# Heavy- and light-chain mutations in an antibody Fv against a *Vulcanisaeta* pterin-4-alpha-carbinolamine dehydratase

The target was the putative pterin-4-alpha-carbinolamine dehydratase from *Vulcanisaeta*, and the binder was an antibody Fv, numbered sequentially along each chain.

Target sequence: MPLTREEVIKSLPQGWRLEGNYIVRELEFKEFMDCINFINELAQIAEAEEHHPDMIITWKHLTLRLTTHDEGGITQLDIEMARKINELISRWQGKIQSQK

Starting Fv (heavy and light chains): VH: EVQLVESGGGLVQPGGSLRLSCAASGFTSSDYMVHWVRQSPGKGLEWVARIKEKTSTTRYADSVKGRFTISADTSKNTAYLQMNSLRAEDTAIYYCSRNNPNSLTLFAYWGQGTLVTVSS VL: DIQMTQSPILLSASVGDRVTITCRASQDILSEVAWYQQRTNGSPRLLIYSASSLQSGVPSRFSGSRSGTDFTLTISSLQPEDIADYYCQQYYTVLFTFGAGTKVEIK

The structures, contacts and binding changes described here were all computed by models; none was observed in an experiment.

## Light S53R and light T93R

Two light-chain mutations were made in the starting Fv, which served as the first parent sequence. Ser53, in CDR-L2, had no lasting contact with the target. Thr93, in CDR-L3, made only slight contact with target Ala48.

The S53R/T93R mutant's affinity for the target was estimated to be higher than that of the parent sequence, and it became the new parent.

In the model, light Arg53 formed a salt bridge with target Glu80, although it also lay near the like-charged Arg83. Light Arg93 rested against target Gln44. Nearby, light Tyr92 gained a hydrogen bond to target Arg91 and light Phe96 met Ala48, while heavy Arg59 lost its salt bridge with Glu50. The new charge pairing with Glu80 probably helped, but the two mutations were not separated.

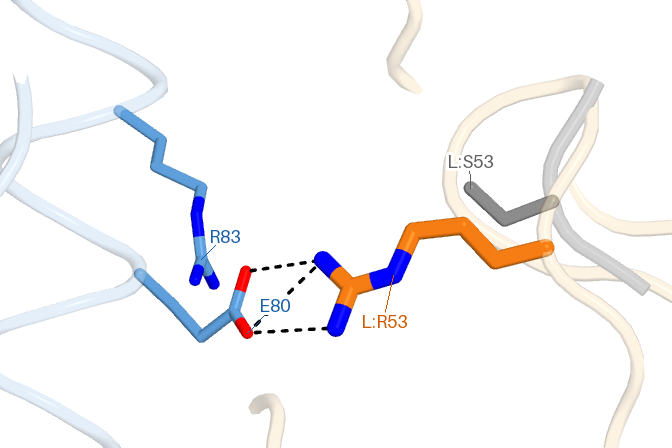
Light S53R in close-up, with the old side chain in gray, the new one in orange, and target residues Glu80 and Arg83 in blue. Throughout, dashed lines are the polar contacts of just the one model drawn; only those that persist from model to model count as bonds in the text.

## Heavy L104R, light E32Q and light V94I

Heavy Leu104, in CDR-H3, packed against target Glu50 and Leu77, and its backbone hydrogen-bonded to Glu49. Light Glu32, in CDR-L1, held a salt bridge with target Lys84 but sat close to the like-charged Glu87. Light Val94, in CDR-L3, lay against target Ala48.

For this triple mutant the predicted outcome was a gain of affinity, and it replaced the parent sequence.

Heavy Arg104 kept the backbone bond to Glu49 and the packing on Leu77, and its side chain added a hydrogen bond to the backbone of Glu50. Light Gln32 exchanged the salt bridge for a hydrogen bond to Lys84, and light Ile94 stayed against Ala48. Heavy Lys52 switched from the backbone of Glu50 to a salt bridge with Asp70, and heavy Lys54 lost its salt bridge with Glu71. A positive side chain plausibly suited the acidic surroundings of position 104, but the gain belonged to the three mutations together.

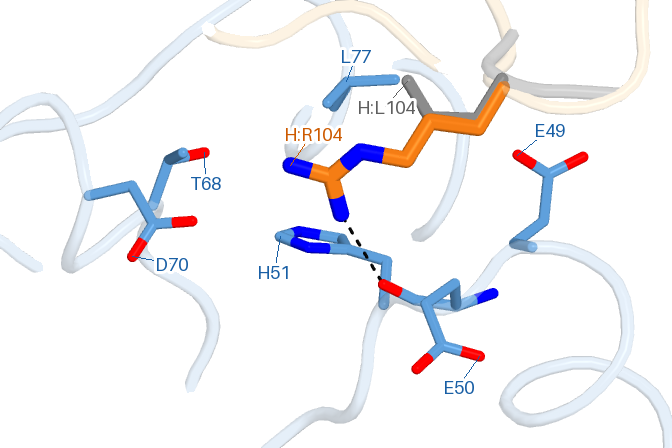
Heavy L104R in close-up, with target residues Glu49, Glu50, His51, Thr68, Asp70 and Leu77.

## Heavy P101E

Heavy Pro101, in CDR-H3, made only glancing contact with target Gln76 and Leu77. The mutation replaced it with a longer, negatively charged residue.

Against the target, the P101E mutant was predicted to perform on a par with the parent sequence, which was retained.

Glu101 lay more fully against Gln76 but formed no hydrogen bond or salt bridge. Contact with a single neutral residue was probably too little to shift the predicted binding.

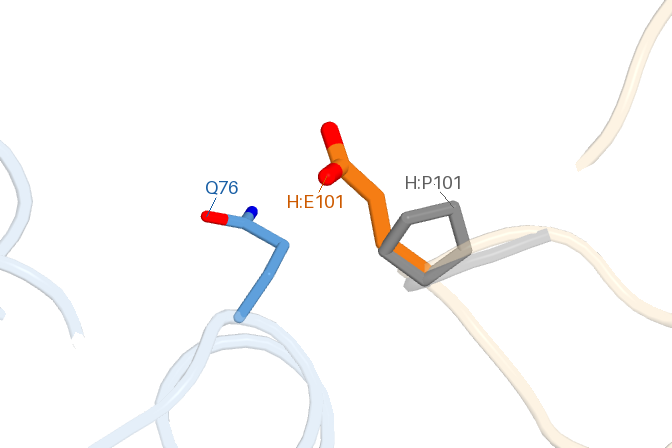
Heavy P101E in close-up, with target residue Gln76.

## Heavy R59K, heavy R104M and light D28N

Heavy Arg59, in CDR-H2, formed a salt bridge with target Glu47. Heavy Arg104 hydrogen-bonded to the backbone of target Glu50 and packed on Glu49 and Leu77, while its own backbone bonded to Glu49. Light Asp28, in CDR-L1, packed on target Arg91 and formed a salt bridge with it.

The reading for this triple mutant was a probable loss in affinity, and a large one. The parent sequence was kept.

The model gave no reliable placement for the mutant, so its new contacts could not be described. R104M and D28N each removed a charge that had faced an oppositely charged part of the target, which may have contributed; R59K preserved the charge. The shares of the three mutations remained unknown.

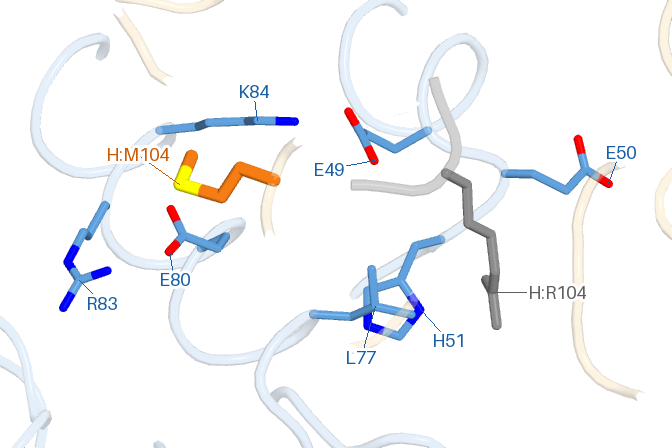
Heavy R104M laid onto the earlier design's pose, with target residues Glu49, Glu50, His51, Leu77, Glu80, Arg83 and Lys84.

## Heavy R50Y, light L30F and light Y92F

Heavy Arg50, in CDR-H2, formed a salt bridge with target Glu50, and its side chain hydrogen-bonded to the backbone of Glu47 and Ala48. Light Leu30, in CDR-L1, packed on target Glu87 and Leu88. Light Tyr92 hydrogen-bonded to target Glu41 and packed on Ile45.

This mutant deserved attention because the combination was predicted to impair binding severely. The parent sequence stayed in place.

Heavy Tyr50 kept a hydrogen bond to Glu50 but lost the salt bridge and the bonds to the backbone of Glu47 and Ala48. Light Phe30 reached more residues, adding Ile45 and Arg91, while light Phe92 kept Ile45 but lost the bond to Glu41. Heavy Thr57 and Thr105 also lost contacts, with Glu50 and Glu49 respectively. Losing a positive charge beside Glu50 was a plausible contributor, though no single mutation could be held responsible.

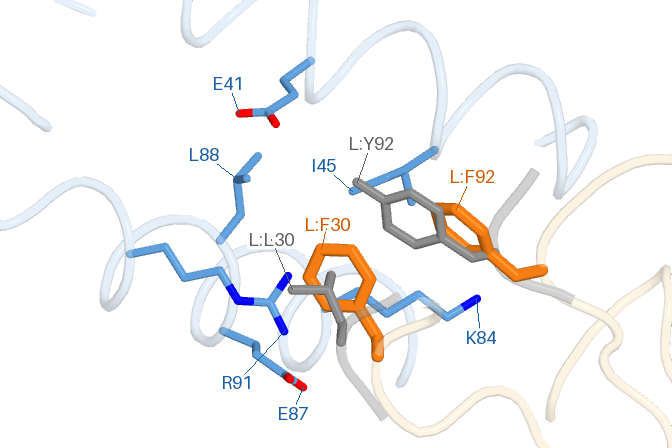
Light L30F and light Y92F in close-up, with target residues Glu41, Ile45, Lys84, Glu87, Leu88 and Arg91.

## Heavy P101A

Position 101 of the heavy chain was mutated again, this time to a small, nonpolar residue. Pro101 still made only slight contact with target Gln76 and Leu77.

As far as binding the target went, P101A was predicted to be neutral, and the parent sequence did not change.

Ala101 kept the same slight contacts. With P101E also neutral, this position appeared to contribute little, whether its side chain was charged or small and nonpolar.

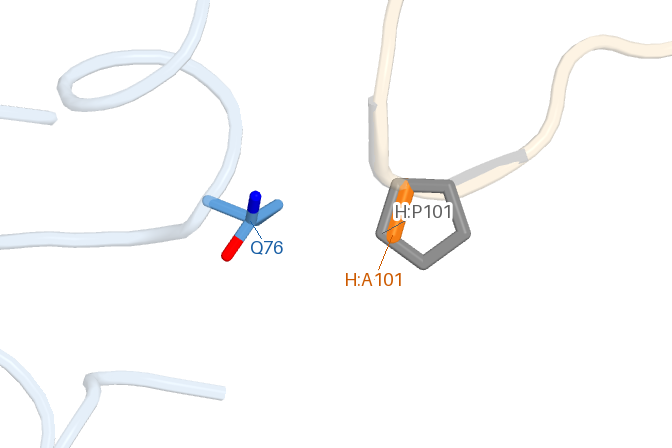
Heavy P101A in close-up, with target residue Gln76.

## Heavy S103D and light S50R

Heavy Ser103, in CDR-H3, hydrogen-bonded to target Glu49. Light Ser50, in CDR-L2, made marginal contact with target Glu80.

The affinity of the S103D/S50R mutant was estimated to be far lower than that of the parent sequence, which was retained.

No trustworthy pose was obtained, so the contacts could not explain the loss directly. Placing a negative charge near Glu49 probably caused repulsion. The light-chain mutation placed a positive charge near an acidic residue, which gave no obvious reason for harm, but its effect was not tested alone.

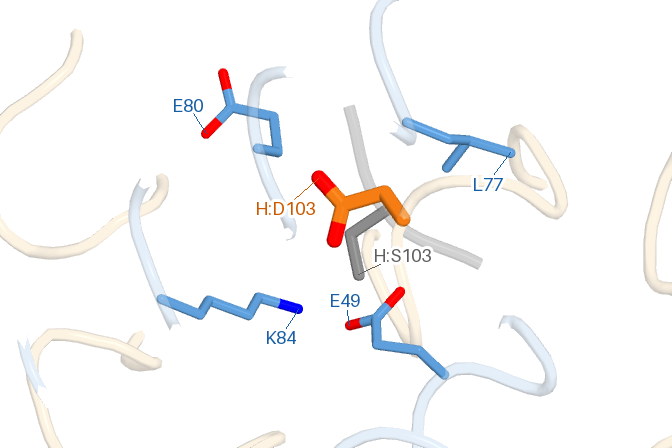
Heavy S103D laid onto the earlier design's pose, with target residues Glu49, Leu77, Glu80 and Lys84.

## Heavy S103E, light Y92F and light I94W

Heavy Ser103 was next replaced by the longer acid, again at its hydrogen bond with target Glu49. In the light chain, Tyr92 bonded to target Glu41 and packed on Ile45, and Ile94 lay against Ala48.

The predicted outcome was a loss of affinity, again large, and the mutant was not carried forward.

Its pose was also unreliable. As with S103D, an acid facing Glu49 was a likely source of repulsion. The much larger Trp94 may have fitted poorly beside Ala48, but the combination did not isolate any of these effects.

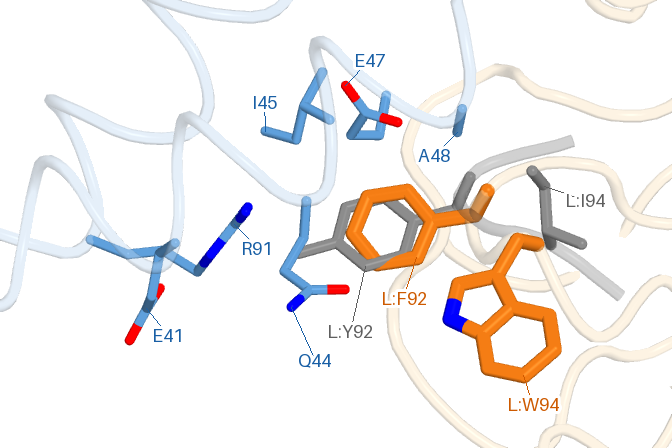
Light Y92F and light I94W in close-up, with target residues Glu41, Gln44, Ile45, Glu47, Ala48 and Arg91.

## Heavy R104K

This single mutation tested heavy position 104 while keeping its positive charge. Arg104 hydrogen-bonded to the backbone of target Glu50, packed on Glu49 and Leu77, and bonded to Glu49 through its own backbone.

Against the target, the R104K mutant was predicted to perform worse than the parent sequence, which was kept.

Lys104 retained both hydrogen bonds and the packing on Leu77 but lost the packing on Glu49. Elsewhere, heavy Ser30 gained a hydrogen bond to Glu71, and light Gln32 lost its bond to Lys84. Because the charge was unchanged, the larger, flatter end of arginine probably accounted for part of the difference.

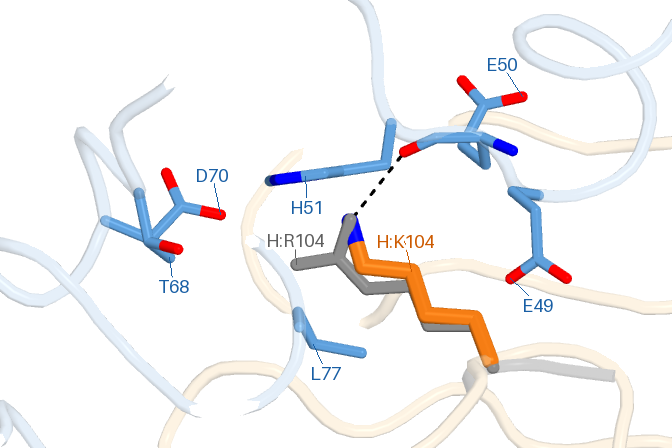
Heavy R104K in close-up, with target residues Glu49, Glu50, His51, Thr68, Asp70 and Leu77.

## Heavy R104K and light Y92F

The same heavy-chain mutation was combined with the removal of a hydroxyl group from light Tyr92. That tyrosine hydrogen-bonded to target Glu41 and packed on Ile45; heavy Arg104 had the Glu49, Glu50 and Leu77 contacts described above.

The reading here was a probable loss in affinity, and the parent sequence remained in use.

Lys104 kept its backbone bond to Glu49 and the packing on Leu77, but not the hydrogen bond to the backbone of Glu50. Light Phe92 kept Ile45 and lost Glu41. Since R104K alone had already been predicted to weaken binding, the loss could not be assigned to Y92F, whose own effect stayed unresolved.

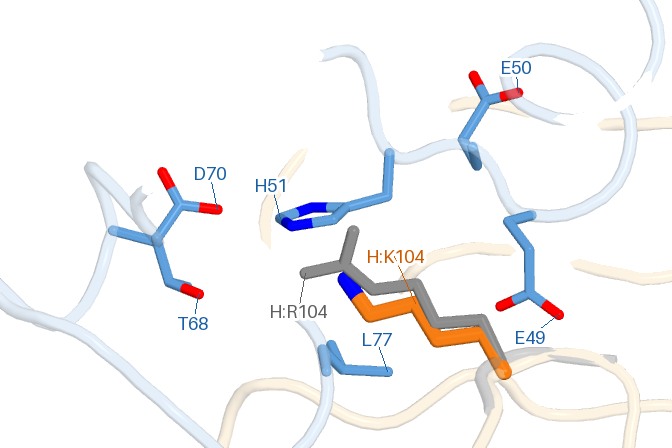
Heavy R104K in the double mutant, with target residues Glu49, Glu50, His51, Thr68, Asp70 and Leu77.

## Heavy D31G and light R53K

Heavy Asp31, in CDR-H1, sat near the like-charged target residues Asp70 and Glu71. Light Arg53 held its salt bridge with target Glu80, close to Arg83.

The pair was of interest because it was not predicted to move binding to the target. The parent sequence was retained.

Heavy Gly31 had no lasting target contact, while heavy Lys54 regained a salt bridge with Glu71. Light Lys53 kept the pairing with Glu80. Conserved charge probably explained why R53K was tolerated, although offsetting effects within the pair could not be excluded.

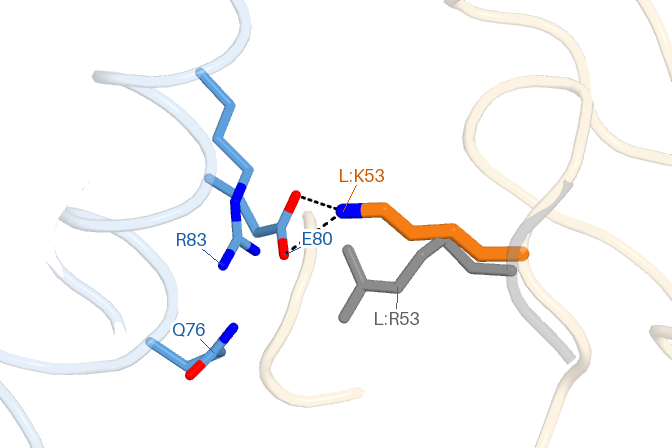
Light R53K in close-up, with target residues Gln76, Glu80 and Arg83.

## Heavy K54N and light I94L

Heavy Lys54, in CDR-H2, packed on target Asp70, and its side chain hydrogen-bonded to that residue's backbone. Light Ile94 packed on target Ala48.

As far as binding the target went, the K54N/I94L mutant was predicted to be neutral, and the parent sequence stood.

Heavy Asn54 made a hydrogen bond to Asp70, which probably compensated for the lost lysine contacts. Light Leu94 touched Glu47 and Ala48 only lightly, and a nonpolar side chain of similar size appeared to be tolerated there.

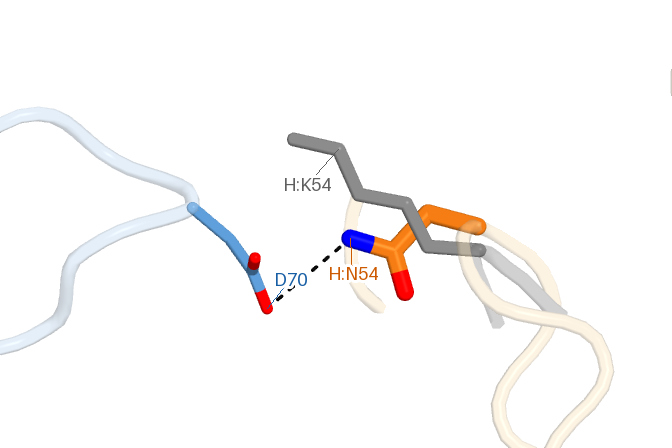
Heavy K54N in close-up, with target residue Asp70.

## Heavy S29A and heavy D31N

Both mutations lay in CDR-H1. Ser29 made slight contact with target Glu71, and Asp31 sat near the acidic Asp70 and Glu71.

The affinity of the S29A/D31N mutant was estimated to be close to that of the parent sequence, which was again retained.

Ala29 lost its minor contact, whereas Asn31 packed on Asp70 and hydrogen-bonded to it. These contacts alone would have suggested an improvement, so they did not explain the neutral result. Together with D31G, it suggested that the like charge at position 31 cost little.

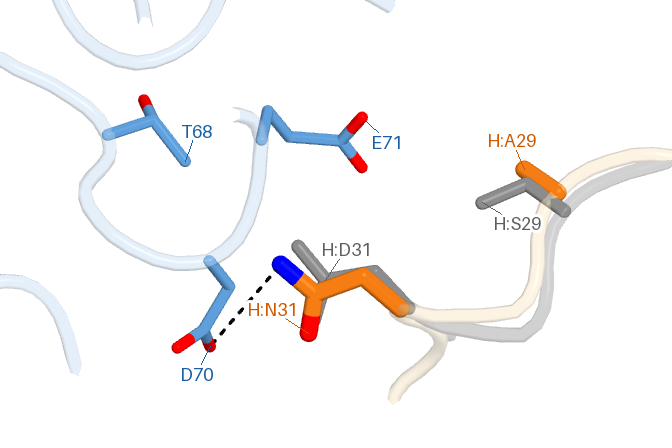
Heavy S29A and heavy D31N in close-up, with target residues Thr68, Asp70 and Glu71.

## Heavy T105S

Heavy Thr105, in CDR-H3, hydrogen-bonded to target Glu49 and packed against it. The single mutation removed a methyl group and kept the hydroxyl.

The predicted outcome was a gain of affinity, and T105S was carried forward into a new parent sequence.

The side chain of Ser105 kept the bond to Glu49 and added one to the backbone of Ala48, at the cost of the packing on Glu49. Heavy Asp31 also came to rest against Glu71. The smaller residue probably allowed the hydroxyl to serve both neighbors.

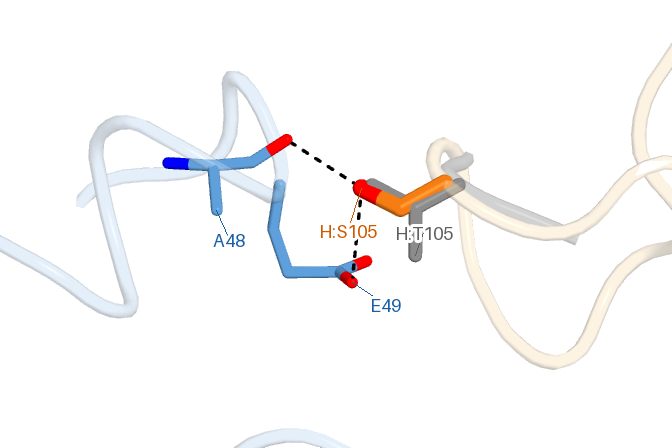
Heavy T105S in close-up, with target residues Ala48 and Glu49.

## Heavy R104S and light D28Q

Heavy Arg104 still bonded to the backbone of target Glu50, packed on Glu49 and Leu77, and bonded to Glu49 through its own backbone. Light Asp28 still formed its salt bridge with target Arg91.

Against the target, the R104S/D28Q mutant was predicted to perform far worse than the parent sequence, which therefore remained the T105S mutant.

No dependable pose was available. Ser104 was too short and uncharged to replace arginine's contacts, and Gln28 could not form a salt bridge with Arg91. Either change may have contributed.

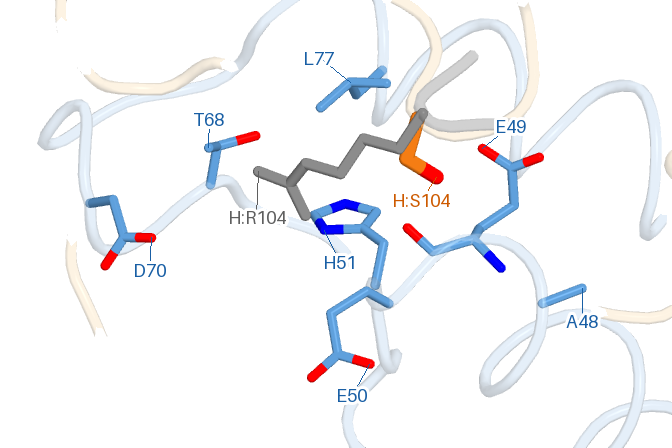
Heavy R104S laid onto the earlier design's pose, with target residues Ala48, Glu49, Glu50, His51, Thr68, Asp70 and Leu77.

## Final design

The best design overall was the T105S mutant, which also carried heavy L104R and light E32Q, S53R, T93R and V94I. It was predicted to bind far better than the starting Fv.

Final Fv (heavy and light chains): VH: EVQLVESGGGLVQPGGSLRLSCAASGFTSSDYMVHWVRQSPGKGLEWVARIKEKTSTTRYADSVKGRFTISADTSKNTAYLQMNSLRAEDTAIYYCSRNNPNSRSLFAYWGQGTLVTVSS VL: DIQMTQSPILLSASVGDRVTITCRASQDILSQVAWYQQRTNGSPRLLIYSASRLQSGVPSRFSGSRSGTDFTLTISSLQPEDIADYYCQQYYRILFTFGAGTKVEIK

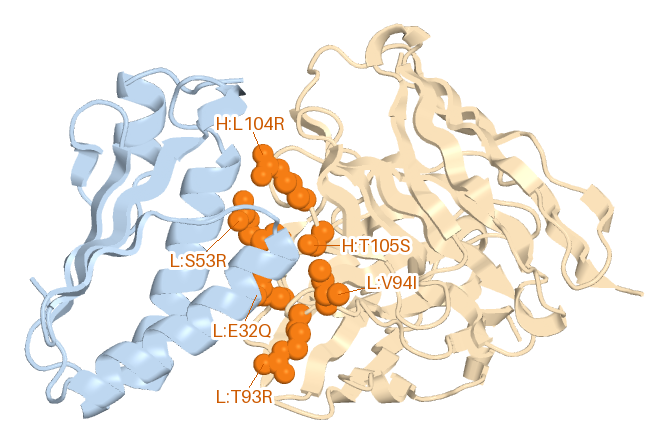
The whole final complex, with the target in pale blue, the binder in pale orange, and the side chains that differ from the start shown as orange spheres.

## What this target wants from a binder

The predictions favored a binder that met the acidic surface around Glu47, Glu49, Glu50 and Asp70 with positive charge and small hydrogen-bonding groups. The clearest preference was at heavy position 104, where arginine surpassed lysine in a direct comparison; methionine and serine accompanied large losses, but only in combinations. At heavy position 105, serine was favored over threonine, also in a direct comparison.

Heavy position 103 appeared to need a small, neutral, polar residue such as serine. Both acids there accompanied large predicted losses and were best avoided beside Glu49, though neither was tested alone. Keeping heavy Arg50 and Arg59, which paired with Glu50 and Glu47, was the cautious choice, since their replacements were tried only in groups.

On the light chain, a positive residue at position 53 suited Glu80, and arginine and lysine appeared interchangeable. Asp28 matched the basic Arg91 and was worth keeping, again without isolated proof. Gln32, Arg93 and a medium-sized nonpolar residue at position 94 belonged to favorable combinations, while tryptophan at 94 appeared only in a poor one. Tyr92 could reasonably be kept, but the value of its hydroxyl was unsettled.

Heavy position 101 tolerated quite different side chains. Heavy positions 29, 31 and 54 also seemed permissive, though only in paired mutants, so they offered room for change more than a clear route to stronger predicted binding.